Designing a minibinder against a GTA-gp10 family protein

The target is a GTA-gp10 family protein from Sphingomonadales.

Target sequence: MSDHPANAARGEHELKLGKTCYVLRPSYAAISAAEAKTGHSLMALLRLADASDLSLAHLGVVVAELIRAGAGKGDDLTAGVNAERIAELIFEEGMPHVMARVTICLLDAASGGRTATGEMKPVAEMAIS

Starting binder: DIKKLLKLAFEIKNELIEELSKFLDDKDKNLKKFEEIQNKFEKKRKKFKEEVEKLAKKSDDKEKKLIYKIKDYLFWIETRVLKTVKRQVILSQ

A model of the two together, with the target as the first chain:
């Protein structure tokens, strides 16, 4: 059980892996780290996930960064999750389910209208790219 | 006005994402339940398109471009999210 429920207003999504329900948060920090570690831009990651072509290793990296960003304050275990261990849990949980969840999370992040922390911007500050 | 249209577009997007996220976690999910969600948002899409046309008719060319960008953006998101979830439902059967 996560230490807080996912809050859609902050862009958070839930993902159950094994017995733990993790909170996924597509913050700028999480996306930037996922881009650096996979070598793919956000839009490339989204295209790969949408086509179900994202490798298990890269899916593990992306999910691990989203989990770390969704960790509650003081939750060092969640904040320190290992991408390789997450990939193992994804394999066991089922790649199609996790791929669909990640695609939705990345689409939400790429759609705009959110701050660097994932919070929804006020309407007056919104822009269409 | 255009700000209201933009707010409506984001509300529809967020509602769709939220409903599909809950649907993915539904242990009794099936294609029929997916189609019920799809039909619900098809009705919202038609209503949104009507609002787009109403606003566009009383807008200058620059504003029309922005209005149609908002429509295309919403419909692109809707199409991708629905396609992704449908694929998962089919694969899980």
């Amino acid at each position: 059980m996560s230490d807080h429920p996912a809050n859609a207003a902050r862009g958070e999504h839930e993902l159950k892996l094994g017995k733990t329900c993790y909170v996924l948060r597509p913050s700028y920090a999480a996306i930037s780290a996922a881009e650096a570690k996979t070598g793919h831009s956000l839009m490339a990651l989204l295209r790969l996930a949408d086509a179900s072509d994202l490798s298990l290793a890269h899916l593990g990296v992306v999910v691990a960064e989203l989990i770390r960003a969704g960790a509650g304050k003081g939750d060092d275990l969640t904040a320190g999750v290992n991408a390789e261990r997450i990939a193992e849990l994804i394999f066991e949980e089922g790649m199609p389910h996790v791929m669909a969840r990640v695609t939705i999370c990345l689409l939400d992040a790429a759609s705009g209208g959110r701050t660097a922390t994932g919070e929804m911007k006020p309407v007056a500050e919104m822009a269409i790219s | 006005d255009i700000k209201k249209l933009l707010k409506l577009a984001f509300e529809i997007k967020n509602e769709l994402i939220e409903e599909l996220s809950k649907f993915l976690d539904d242990k009794d999910k099936n294609l029929k339940k997916f189609e019920e969600i799809q039909n619900k948002f098809e009705k919202k899409r038609k209503k949104f398109k009507e609002e787009v046309e109403k606003l566009a008719k009383k807008s200058d060319d620059k504003e029309k471009k922005l209005i149609y960008k908002i429509k295309d953006y919403l419909f692109w998101i809707e199409t991708r999210v629905l396609k992704t979830v449908k694929r998962q439902v089919i694969l899980s059967q």

All structures and binding outcomes here are computed predictions, not measurements.

Q: Would the Y73T/R87K mutant be predicted to hurt the binder's grip?

A: No, it is predicted to improve it. Both edits sit in the binder's third helix. T73 gives up the tyrosine's hydrogen bond to the target's S111 backbone. K87 keeps arginine's bond to the target's D50 backbone but drops the one to S52, while binder K83 gains a salt bridge with D50. That pairing may help, though neither edit is tested alone. This mutant becomes the template, the best design so far, on which further edits are made.

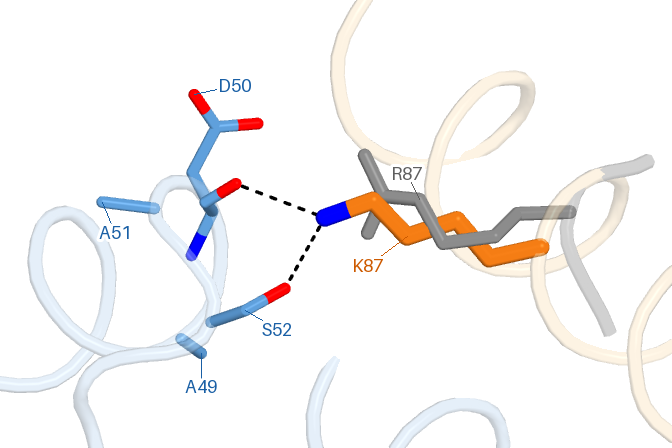
R87K beside target D50 and S52, with the old side chain gray, the new one orange and target residues blue. Throughout, dashed lines are the polar contacts of just the one model drawn; a bond that most other predictions lack is treated as absent in the text.

Q: Does predicted binding rise after K3R/L24G?

A: No, it falls sharply, and the binder cannot be placed reliably. In the first helix, K3 only grazes the target, whereas L24 rests against target A100 and R101. Glycine removes that side chain and tends to loosen helices, making it the likelier culprit.

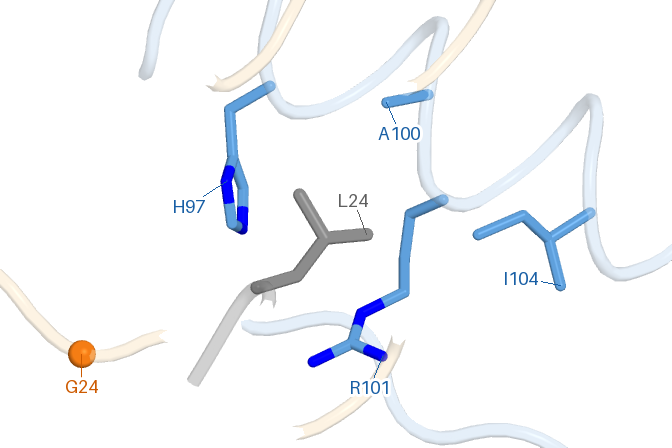
L24G, laid onto the template's pose, near target A100 and R101.

Q: What is your view: should Q88Y make the binder stick better?

A: No, it makes predicted binding worse. Late in the third helix, tyrosine touches target P96, H97 and A100 just as glutamine does, and adds a hydrogen bond to H97. These contacts do not explain the loss.

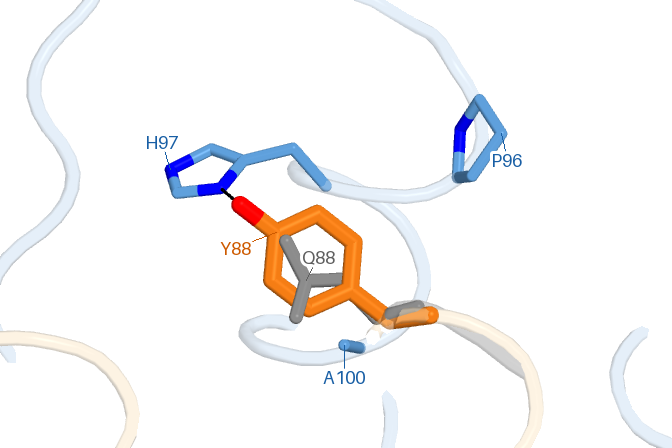
Q88Y with target P96, H97 and A100.

Q: What does L24V/D25L/K87T do to the modelled strength of the complex?

A: It weakens it greatly, leaving no dependable binding arrangement. Valine shortens the side chain facing target A100 and R101, leucine cannot form D25's salt bridge with R101, and threonine may not reach the target's D50 backbone as K87 does. Any of these could contribute.

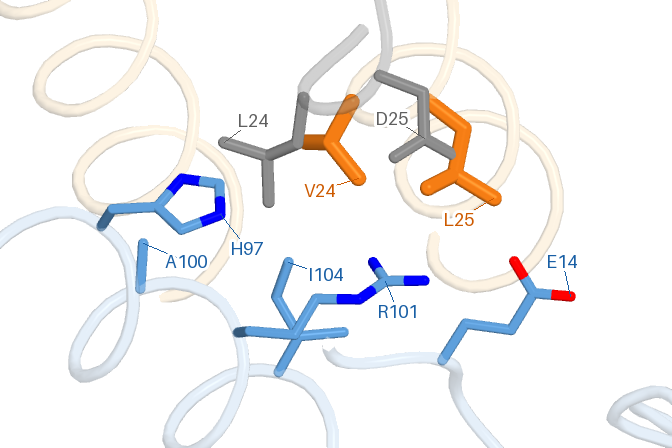
L24V/D25L near target H97, A100 and R101.

Q: Would K3F/F10Y be expected to hurt the binder's grip?

A: No, predicted binding holds about steady. F3 lies more fully against target V123, A124 and A127. Y10, also in the first helix, keeps touching target M120 and M126 and trades packing on the G112 and G113 loop for a hydrogen bond to G112's backbone. Gains and losses may cancel, and the template stays.

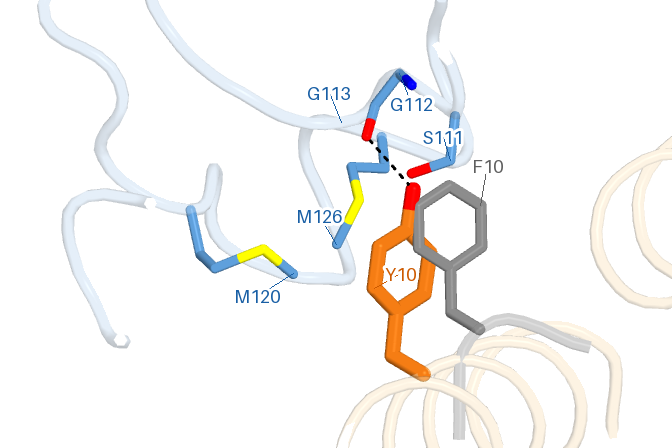
F10Y with target G112, G113, M120 and M126.

Q: Determine whether predicted binding rises after K3Y.

A: No, it falls. Tyrosine settles against target V123 and A124, which lysine hardly reaches, so the contacts offer no clear reason. Neither ring tried here has produced a better mutant.

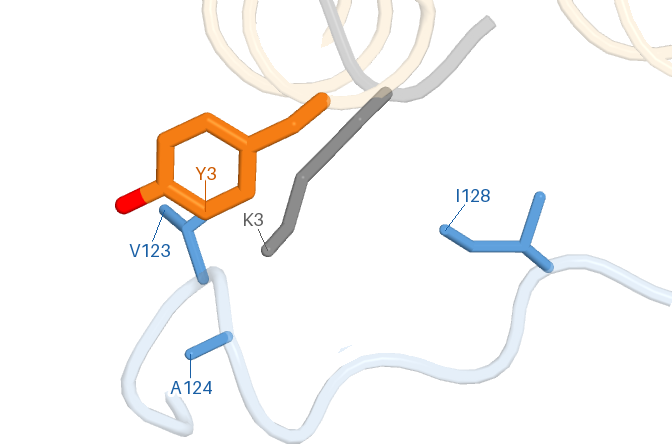
K3Y beside target V123 and A124.

Q: Does L6I/S21G/W76S make the binder stick better in the prediction?

A: No, predicted binding gets worse. In the first helix, I6 keeps target M126 but loses I128, and G21 retains the backbone hydrogen bond to target R101. In the third, S76 gives up tryptophan's contact with target M43 and L107. Lost hydrophobic coverage is a plausible cause, though the edits cannot be separated.

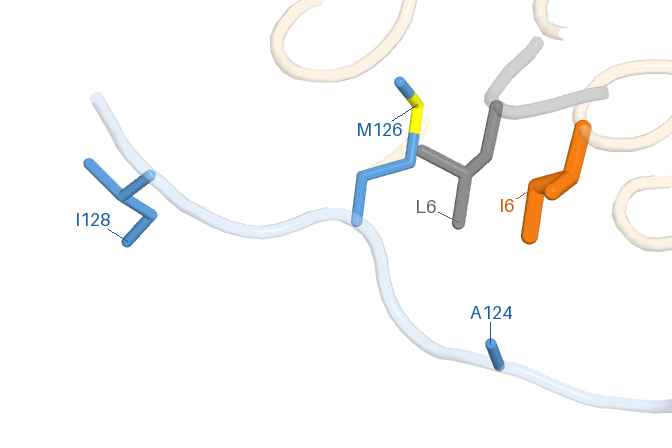
L6I with target M126 and I128.

Q: What does I77S do to the predicted strength of the complex?

A: It weakens it. Isoleucine, midway along the third helix, leans on target S111, while serine only brushes S111 and L107. This lone edit suggests that the position needs nonpolar bulk.

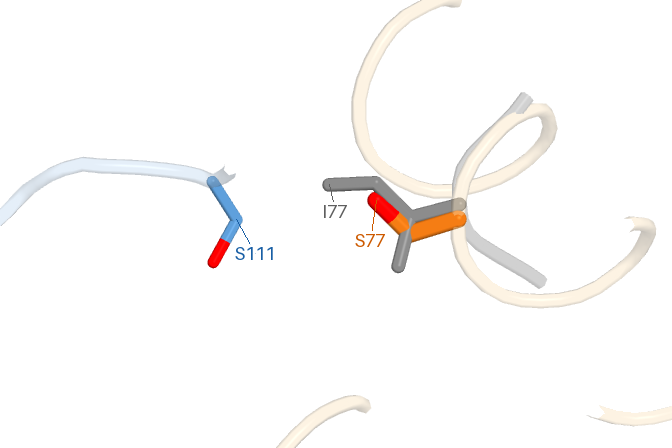
I77S next to target S111.

Q: Would S21A/K83V hurt the binder's modelled grip?

A: Yes, it would weaken predicted binding. A21 preserves the backbone hydrogen bond to target R101, but V83 loses lysine's packing and salt bridge with target D50. Removing a positive charge beside that acid is the more evident cost, though it is not isolated.

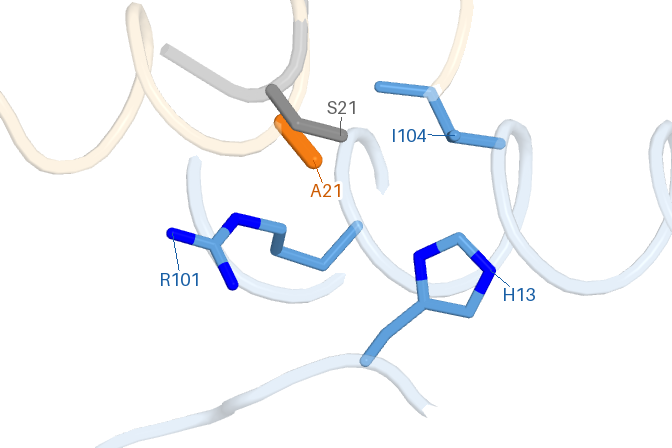
S21A near target H13, R101 and I104.

Q: Does computed binding rise after I17W/K83Y?

A: No, it falls steeply, and no trustworthy placement emerges. I17, in the first helix, fits against target I104 and D108, where tryptophan may be too large. Tyrosine also removes the charge that pairs K83 with target D50.

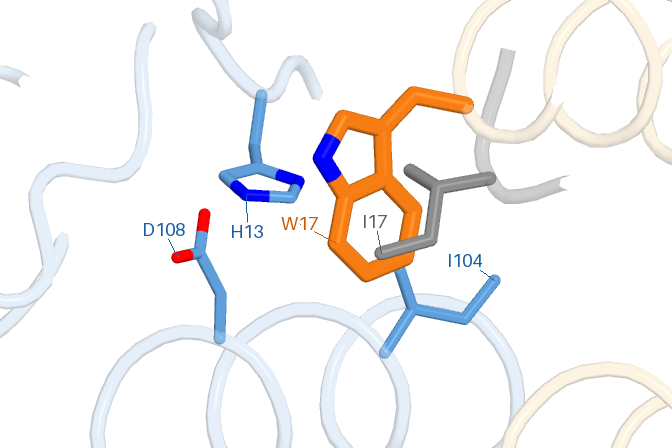
I17W near target H13, I104 and D108.

Q: How would you judge L6H: should it make the binder stick better?

A: Yes, it improves predicted binding greatly. Leucine touches target M126 and I128; histidine contacts M120, V123 and M126 as the binder shifts position. Binder F10 moves from target G112 and G113 to R114, N14 hydrogen-bonds to R114, and I17 meets target H13. The compact, polar ring seems to favor a better seating of the whole first helix. This mutant becomes the template.

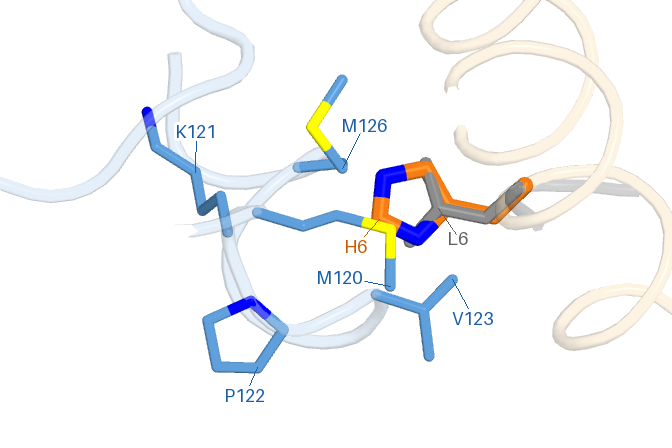
L6H with target M120, V123 and M126, the old binder laid onto the new pose.

Q: What does I77F/T84V/I90K do to the modelled strength of the complex?

A: It strengthens it. Along the third helix, F77 keeps target L107 and extends to D108, V84 touches target A100 and T103 as threonine does, and position 90 makes no lasting contact before or after. A larger ring and a less polar side chain plausibly suit this largely nonpolar face of the target, but the credit belongs to the group. All three edits enter the template.

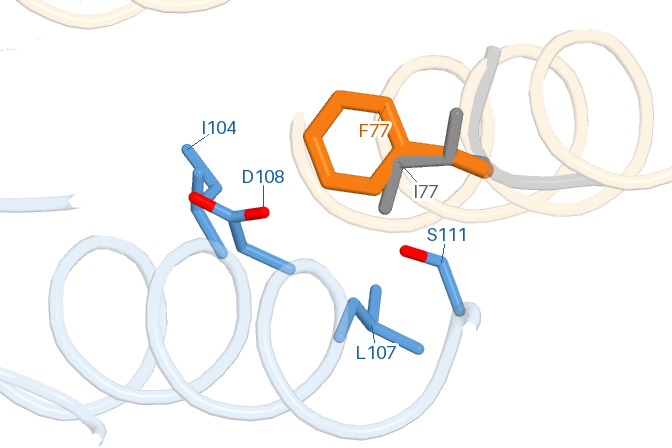
I77F with target L107, D108 and S111.

Q: Would V84E be expected to hurt the binder's grip?

A: Yes, it would weaken predicted binding. Glutamate keeps target T103, loses A100 and brings a negative charge near target D50. Repulsion and poorer packing probably outweigh the hydrogen bonds gained elsewhere.

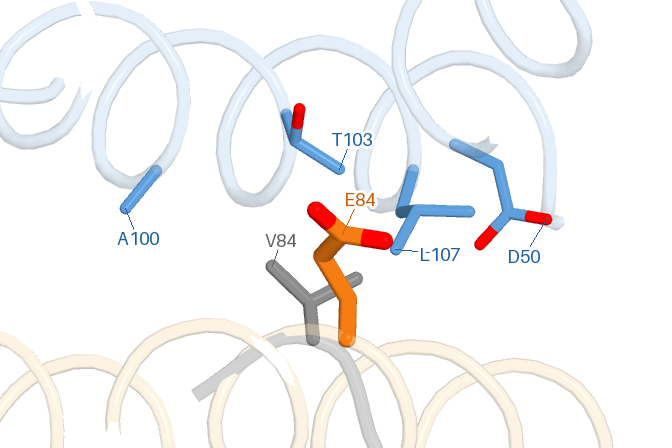
V84E with target D50, A100 and T103.

Q: Determine whether predicted binding rises after K13L/D25Y/L66F.

A: No, it falls a long way. In the first helix, L13 loses lysine's salt bridge with target D108 and hydrogen bond to S111. Y25 replaces the salt bridge to target R101 with packing and hydrogen bonds around K16, H97 and R101. In the third helix, F66 keeps target M126 and A127 but loses V123. The new contacts apparently cannot make up for the missing charge pairs.

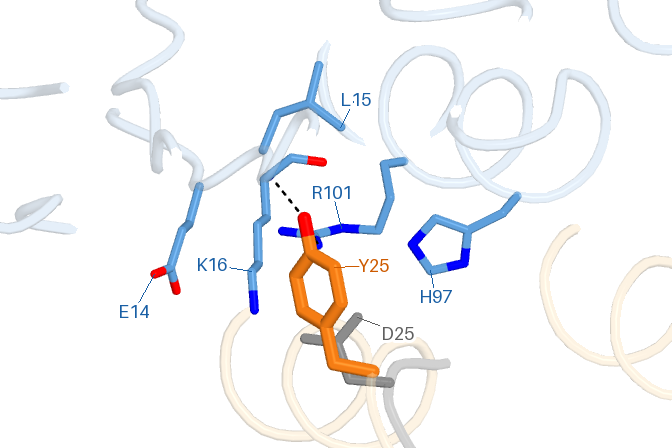
D25Y with target K16, H97 and R101.

Q: In your view, should H6L/F77I make the binder stick better?

A: No, it makes predicted binding much worse. Both edits restore starting residues. L6 loses target M120 and the hydrogen bond that histidine makes to the K121 backbone in this template. I77 keeps target L107 but exchanges D108 for S111. The result agrees with the earlier gain from H6, without showing how much F77 adds.

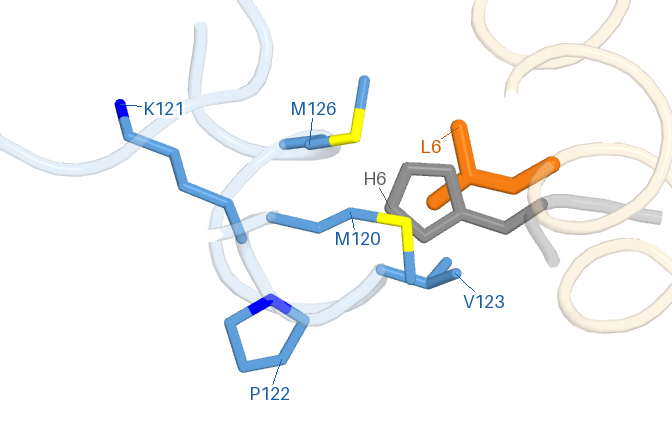
H6L with target M120, K121, V123 and M126.

Q: What does I17Y/V84H do to the computed strength of the complex?

A: It weakens it greatly. Y17 keeps target H13, adds I104 and hydrogen-bonds to the E14 backbone. H84 trades target A100 for A49 and hydrogen-bonds to T103. Meanwhile binder F10 slips off target G113 and R114, so the larger side chains may be disturbing the fit elsewhere.

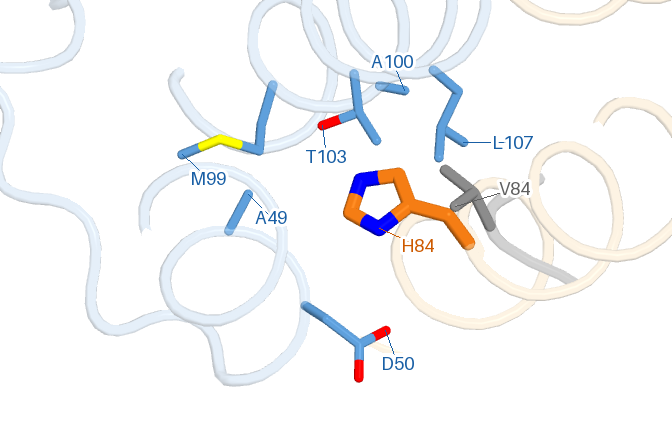
V84H with target A49, A100 and T103.

Q: Would K13E/R80W hurt the binder's predicted grip?

A: Yes, it would weaken predicted binding severely. E13 gains a salt bridge with target R114 but now puts a like charge beside D108. W80, in the third helix, touches target L107 as arginine does. Pairing with D108 appears to matter more than pairing with R114, although W80 may share the blame.

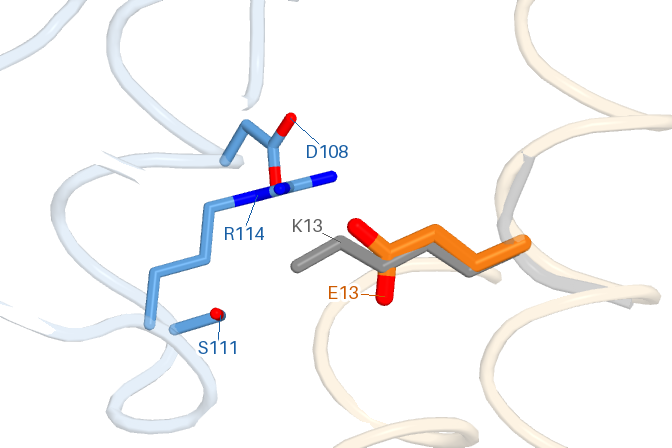
K13E with target D108, S111 and R114.

The best design overall carries L6H/Y73T/I77F/T84V/R87K/I90K and is predicted to bind far better than the starting binder, with a confidently modelled interface.

Final binder: DIKKLHKLAFEIKNELIEELSKFLDDKDKNLKKFEEIQNKFEKKRKKFKEEVEKLAKKSDDKEKKLIYKIKDTLFWFETRVLKVVKKQVKLSQ

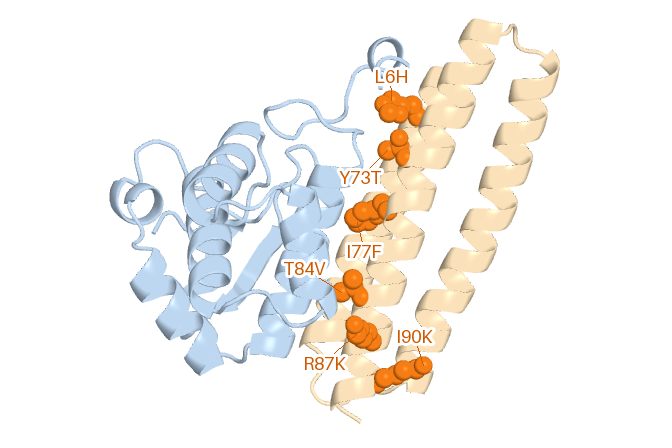
The final complex, with the target pale blue, the binder pale orange and side chains that differ from the start as orange spheres.

So what does this target want? On the binder's first helix, the predictions most clearly favor histidine at position 6, against target M120, V123 and M126 and bonded to the K121 backbone. They also favor keeping F10 by the target's G113 and R114 loop, and medium-sized hydrophobic side chains at 17 and 24. On the third helix, they favor nonpolar coverage by W76, F77 and V81 around target L107, with a small, uncharged V84 against A100 and T103.

Around that packing, the predictions favor complementary charges: binder K13 for target D108, D25 for R101, and lysine near D50, supplied by K87 in the final design and by K83 earlier. Much of this evidence comes from combined edits, so individual preferences remain tentative.

The predictions argue against acids beside target D50 or D108, against shrinking binder positions 24, 76 or 77, and against bulky rings at 17, 84 or 88. Extra contacts alone do not promise better predicted binding, as K3Y and Q88Y show.